# Fitting a nanobody to a Mycobacterium ORFan protein

How do you cover a greasy patch that has charges all around it? This site on an ORFan protein from Mycobacterium numidiamassiliense is largely helical, with phenylalanine, valine and alanine side chains lying among arginines. A binder has to bury the hydrophobic surface while leaving each charge either a partner or access to water.

The target sequence: MENLRDSLVDNDYKGAAMPMDEQRARGIFALVTHARRRYGGHITLDDLTPDQLNLVRADRDTAVTAAQQRGVRARRLNKAARLRAEADEIEAQVLAGVSA

The starting binder, a 125-residue nanobody: DVQLVESGGGLVQPGGSLRLSCAASGRTSSTNVMGWFRQAPGKEREFVVAIARDGGTIDAVSLEGRFTISRDNAKNTVYLQINSLRPEDTAVYYCASSQFPDEDDLDERLMRFYWGQGTLVTVSS

Co-folded model of the target and the binder:
Amino acid sequence: MENLRDSLVDNDYKGAAMPMDEQRARGIFALVTHARRRYGGHITLDDLTPDQLNLVRADRDTAVTAAQQRGVRARRLNKAARLRAEADEIEAQVLAGVSA
Amino acid sequence: DVQLVESGGGLVQPGGSLRLSCAASGRTSSTNVMGWFRQAPGKEREFVVAIARDGGTIDAVSLEGRFTISRDNAKNTVYLQINSLRPEDTAVYYCASSQFPDEDDLDERLMRFYWGQGTLVTVSS
């Protein structure tokens, strides 16, 4: 059956108010993303041991926590970098003779 | 936004095979995962299989190797080959796609998730 991963997902998953079947599906695809990142190559979720699956689940939880901790500072820095890139693009267009 | 269009469903005999397709329109990122769920009458929707952009696959338990996913990144399309069909495989099969806007920020609250409209597979004895 759908084994350990389906039974483990729901109590700690804190999605927005959305249907339970979508919340479960999002959790599975998040697990897939983290499993892929941790183990690489070809993976079968059934071939992961309970300990390995718990590590993948912890990576998912850590990503949420890390994003919370990184959120304000890192997002502000990334926005600043994007704004600098936009400014550089405008300057490059002027220097290349592109004008209205 | 990603739009998903499934095709390939229909009526088949037990022991037969079908190939389902799901074409994605729109831009996908390196974090893209696509996959299939199914919902049998009176049952909850259940996970079948998924595939990452680089071809890595993740299978559901107890499909006994009868379900094989593949993807063609040039066509932005995934395929589900279903062999040795059984009446229990009768369901609406839904394609799903997910990705993160930022590959360095895998917070699932930011994950974008899309469903197809479903394609019906009927296995009739």

Every structure and every effect on binding described here is computed, and none is measured. Each mutant is compared with the parent sequence, meaning the best design at that point. Residues are numbered sequentially along each chain, without an antibody numbering scheme.

## A96F

The binder's A96, at the base of CDR3, rests against the target's F29. Replacing it with phenylalanine yields a binder predicted to be looser.

The mutant has no reliable modelled pose, so there are no new contacts to inspect. A plausible explanation is that the space beside the target's ring fits a methyl group but cannot take a second ring.

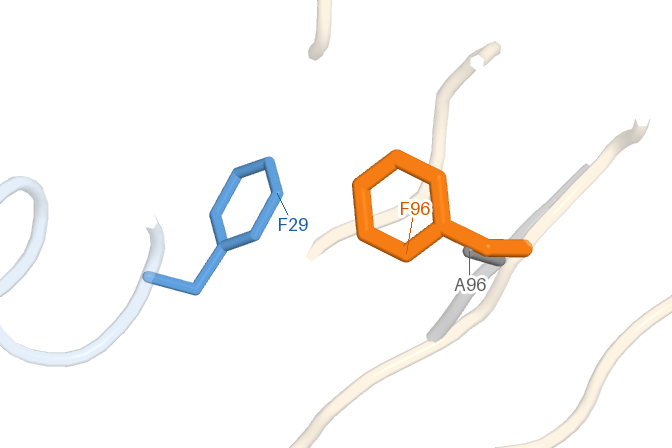
A96F beside target F29, with the old side chain in gray, the new one in orange and the target in blue. Throughout, dashed lines are the polar contacts of just the one model drawn; the text goes by what most predictions agree on, which may be fewer bonds.

## V33I

In CDR1, V33 touches the target's F29 and V32. Under V33I, the predicted affinity moves upward, and this mutant becomes the parent sequence.

Isoleucine keeps the same partners, and its extra carbon probably fills the hydrophobic space a little more completely. The gain comes even though the binder's E108 loses a backbone hydrogen bond to target R26 and its packing against target R60.

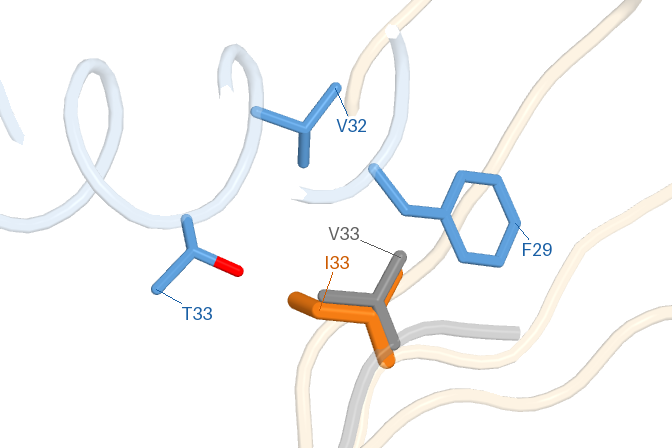
V33I with target residues F29, V32 and T33.

## I58T

In the new parent, I58 of CDR2 lies against the target's V32, R36, I43 and L45. The I58T variant is a keeper, predicted to bind far better, and is carried forward along with V33I.

Threonine still reaches target V32, I43 and L45 but no longer touches R36. Elsewhere, the binder's framework residues K43 and E44 meet the target loop at A16, with E44 making a backbone-to-backbone hydrogen bond. The smaller, still beta-branched side chain may let the whole nanobody settle into a position where it can reach that loop.

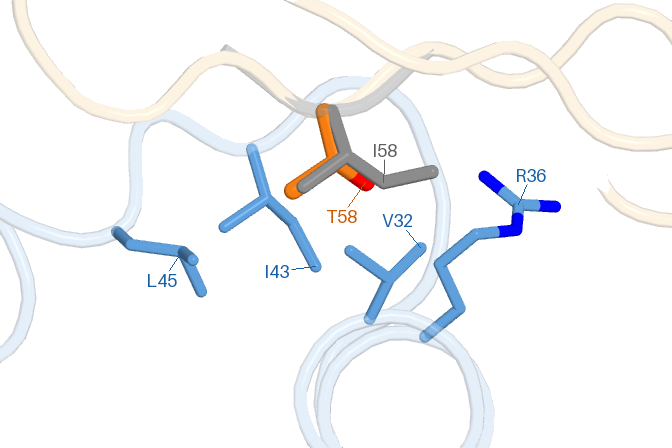
I58T among target V32, R36, I43 and L45, with the old binder laid onto the new pose.

## T58Y

This mutation puts a tyrosine where T58 meets the target's V32, I43 and L45. Against the target, the variant is predicted to perform far worse than the parent sequence.

Tyrosine retains those contacts and touches target R36, as isoleucine did, while the K43 contact and E44 hydrogen bond to target A16 disappear. Both larger residues fare worse than threonine, which suggests that bulk here interferes with how the binder sits.

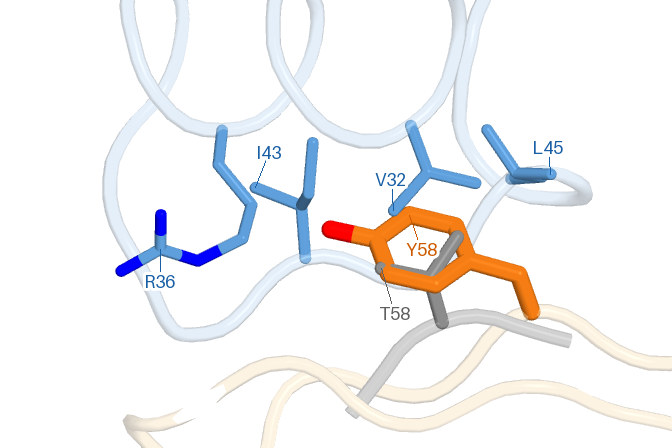
T58Y with target V32, R36, I43 and L45.

## D107N

D107 in CDR3 lies on the target's V64 and A67. Swapping its carboxylate for an amide yields a binder computed to be about equivalent to the parent, so aspartate stays.

Asparagine keeps the contact with target V64 and gives up A67. The aspartate had no salt bridge to lose, which may be why a neutral residue of similar shape serves as well.

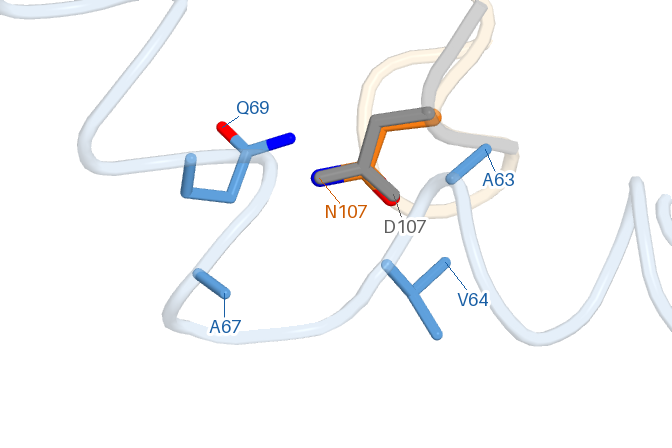
D107N near target A63, V64, A67 and Q69.

## I33F

Back in CDR1, phenylalanine replaces the isoleucine that covers target F29 and V32. The predicted affinity hardly moves, and the parent keeps I33.

The ring extends to target T33 and R36 while holding the old contacts. However, the binder's F47 loses target F29, and its A52 loses target R36. The larger side chain seems to gain surface at its neighbors' expense.

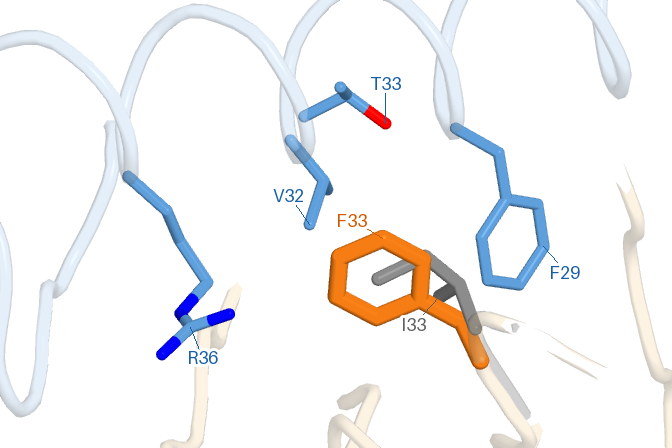
I33F against target F29, V32, T33 and R36.

## L106S

The binder's L106, in CDR3, nestles against the target's H34 and R37. The serine variant is one to drop, with far worse predicted binding.

Serine touches target T33 and H34 and forms hydrogen bonds to H34 and R37, while framework contacts with target A16 are lost. Hydrogen bonds at an interface largely replace bonds to water, so these probably cannot repay the loss of leucine's buried hydrocarbon.

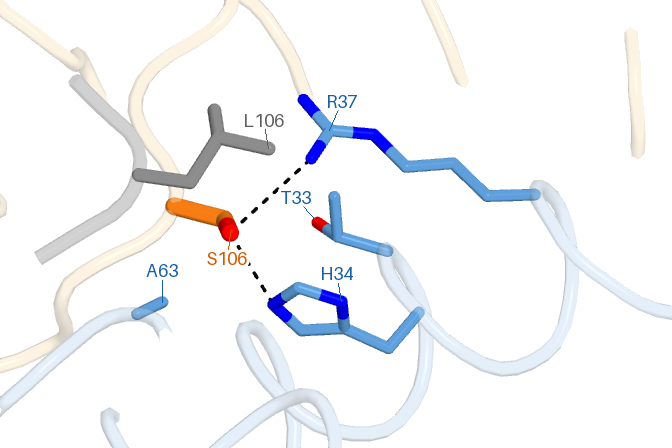
L106S with target T33, H34, R37 and A63.

## R109N

R109 in CDR3 makes a backbone hydrogen bond to target R26 and leans on target V64. The asparagine variant performs on par with the parent in the prediction and is not carried forward.

The V64 contact goes, but the hydrogen bond survives. This position may therefore contribute more through its main chain than through its side chain.

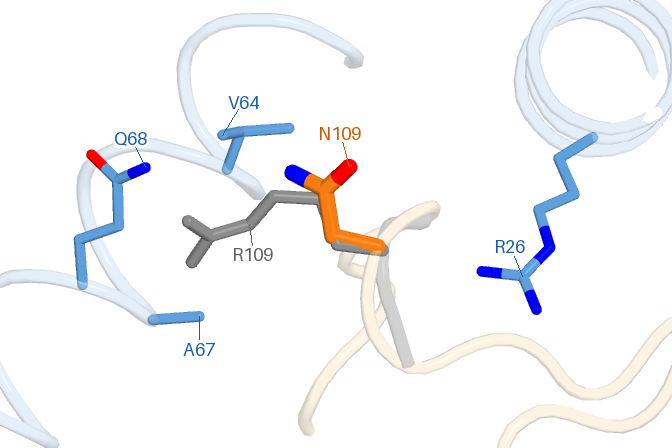
R109N near target R26, V64, A67 and Q68.

## E108D

The neighboring E108 touches target A30 and forms a salt bridge with target R60. Shortening it to aspartate yields a looser binder in the model.

The salt bridge remains, but the A30 contact is gone, as are framework contacts with target A16 and A17. Charge alone appears insufficient: glutamate's extra methylene probably lets it lie against the helix while reaching the arginine.

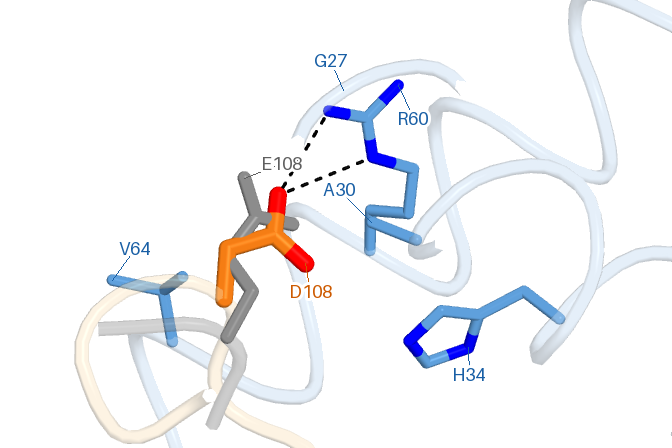
E108D with target G27, A30, H34, R60 and V64.

## R109P

Proline now replaces R109, the residue that touches target V64 and bonds through its backbone to target R26. Under this mutation, the expected affinity moves downward.

Proline touches target A67, and the bond to R26 is lost. The binder's E44 also trades target A16 for M20. Since asparagine kept the R26 bond at no apparent cost, the likely problem is that proline's ring constrains the backbone into a less suitable shape.

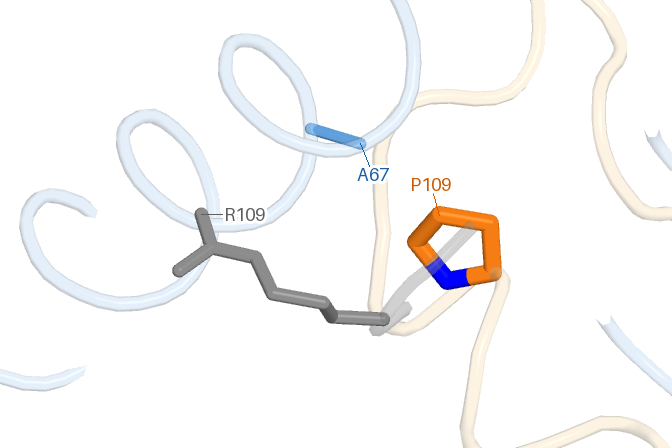
R109P beside target A67, with the old binder superimposed on the new pose.

## G35N

G35, at the end of CDR1, only grazes the target's F29. The G35N variant is a discard, computed to bind far worse.

Asparagine makes fuller contact with F29, but framework contacts with target G15 and A16 fall away. Pressing a polar amide against the ring probably costs both room and hydration. Glycine may be valuable here for the space it leaves empty.

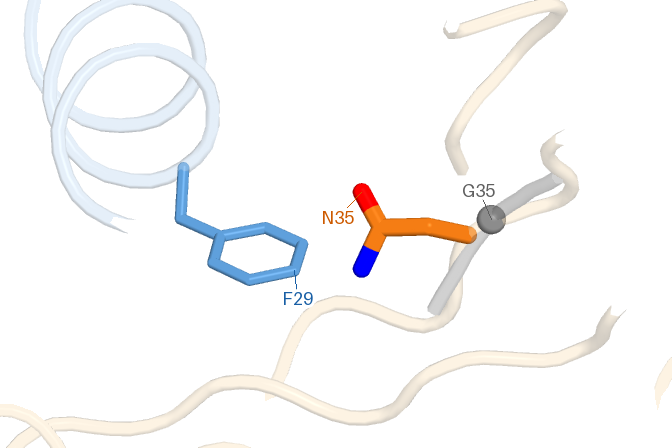
G35N next to target F29.

## L106D

This mutation places a negative charge where L106 meets target H34 and R37. The variant is predicted to perform worse than the parent sequence.

Aspartate stays against H34 and forms a salt bridge with R37, while framework contacts with target A16 and A17 are lost. The charge pair may explain why the penalty is smaller than for serine, but it does not seem to replace leucine's nonpolar packing.

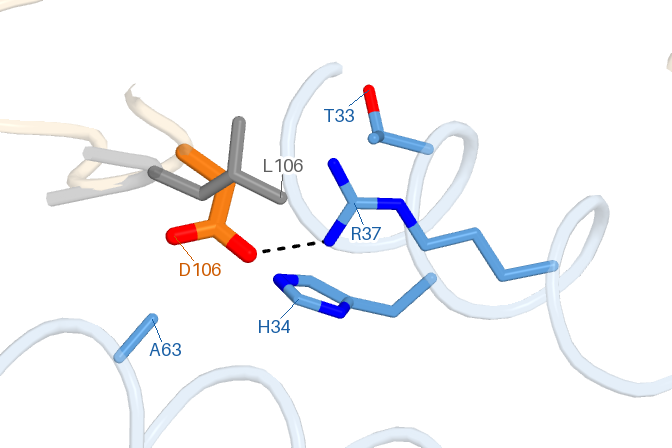
L106D among target T33, H34, R37 and A63.

## G55R

G55 in CDR2 has no consistent contact with the target. Changing it to arginine yields a binder modelled as looser.

Arginine finds no lasting partner either, yet the pose shifts. CDR2 picks up contacts with target G41 and H42, and the framework loses contacts with target A16. No direct contact explains the result, though glycine may allow a turn that arginine adopts less easily.

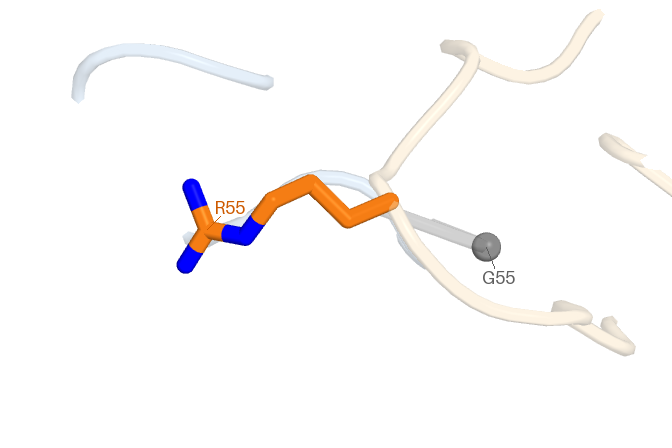
G55R with the old binder laid onto the new pose and no target residue near enough to draw.

## L106Q

Glutamine offers a longer, neutral polar chain in place of the leucine on target H34 and R37. Under L106Q, the computed affinity falls.

The new side chain touches target T33 and H34 but lets go of R37, and framework contacts with target A16 and A17 again disappear. Serine, aspartate and glutamine all fall short, pointing to a preference for leucine's hydrophobic character or its branched shape.

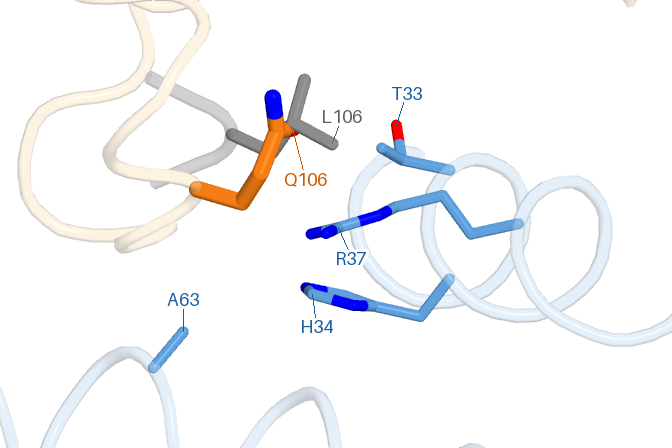
L106Q alongside target T33, H34, R37 and A63.

## E108Y

Here an aromatic ring replaces the glutamate that touches target A30 and pairs with target R60. The E108Y variant is dropped, as it is predicted to bind worse.

Tyrosine spreads across target R26, G27, A30, R60 and V64, but the salt bridge is gone, along with framework contacts to target A16 and A17. Taken with E108D, this suggests that the position needs both negative charge and sufficient reach.

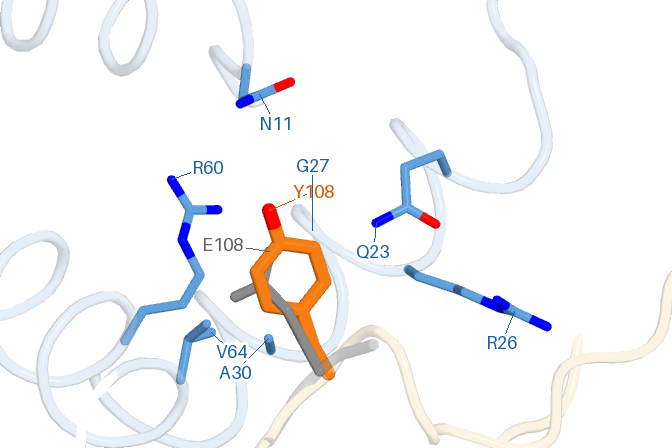
E108Y with target residues including R26, G27, A30, R60 and V64.

## D107W

Tryptophan takes the place of D107, which sits on target V64 and A67. In the prediction, this variant performs worse than the parent.

Despite its size, tryptophan touches only target A67. The binder's E108 gains a salt bridge with target R75, while framework contacts with target A16 are lost. Because asparagine was tolerated, bulk is a likelier cause than the missing charge.

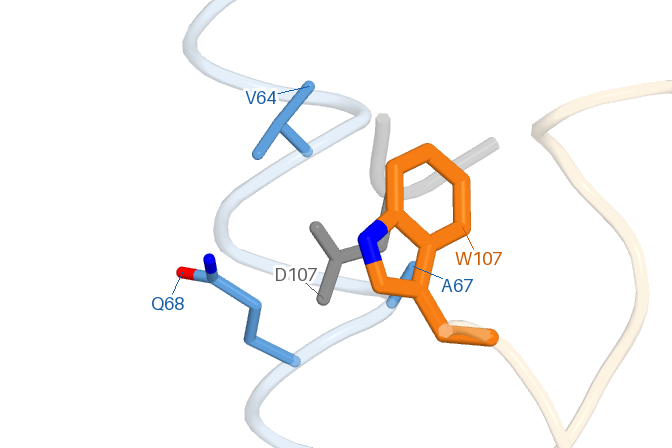
D107W near target V64, A67 and Q68, with the old binder overlaid on the new pose.

## D54G

D54 in CDR2 forms a salt bridge with the target's R36. Removing its side chain yields a binder expected to be looser.

Glycine makes no persistent contact, and framework contacts with target A16 and M20 are lost. The binder's T57 gains a backbone hydrogen bond to target R36, and its E44 pairs with target R24, but these apparently do not make up for the losses.

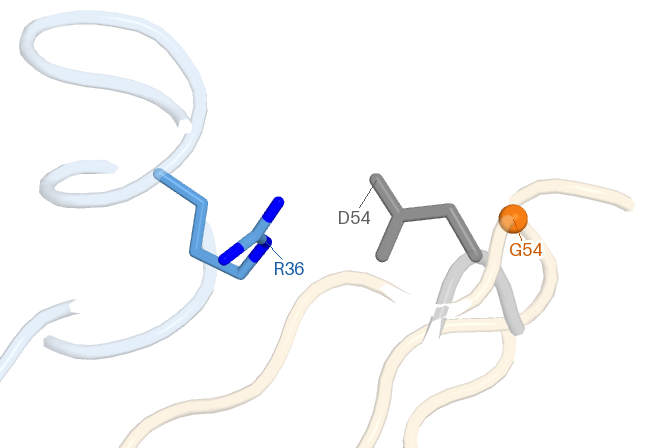
D54G beside target R36.

## The resulting design

The best design carries V33I and I58T. It is predicted to bind far better than the starting nanobody, and its interface is modelled with confidence.

Its sequence: DVQLVESGGGLVQPGGSLRLSCAASGRTSSTNIMGWFRQAPGKEREFVVAIARDGGTTDAVSLEGRFTISRDNAKNTVYLQINSLRPEDTAVYYCASSQFPDEDDLDERLMRFYWGQGTLVTVSS

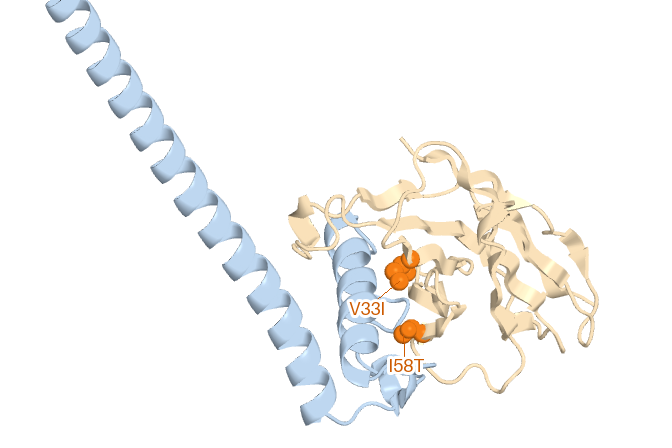
The final complex, with the target in pale blue, the binder in pale orange and the V33I and I58T side chains as orange spheres.

## What this target wants from a binder

The predictions favor a close hydrophobic fit around target F29 and V32, supplied by the binder's I33, F37, F47, M111 and F113. At binder position 33, isoleucine improves on valine, and phenylalanine adds nothing further. Small residues at G35 and A96 appear to leave room for the target's ring.

At binder position 58, compact threonine is favored over isoleucine or tyrosine. In the final model, the surrounding T57, D59 and A60 form backbone hydrogen bonds with target I43, L45 and D46. The framework's hold on the target loop at A16 arrives with T58 and slips in most of the weaker mutants, so it may signal a well-seated binder.

Around this core, the predictions favor leucine at 106 against target H34 and R37, aspartate at 54 for target R36, and glutamate at 108 for target R60. Binder positions 107 and 109 both accept asparagine, while 55 does better as glycine than as arginine.

They argue against added bulk at binder positions 35, 58, 96 and 107, polar residues at 106, proline at 109, and removing the acids at 54 and 108. Extra contacts at a mutated residue are a poor guide on their own, because here they often come with losses elsewhere in the interface.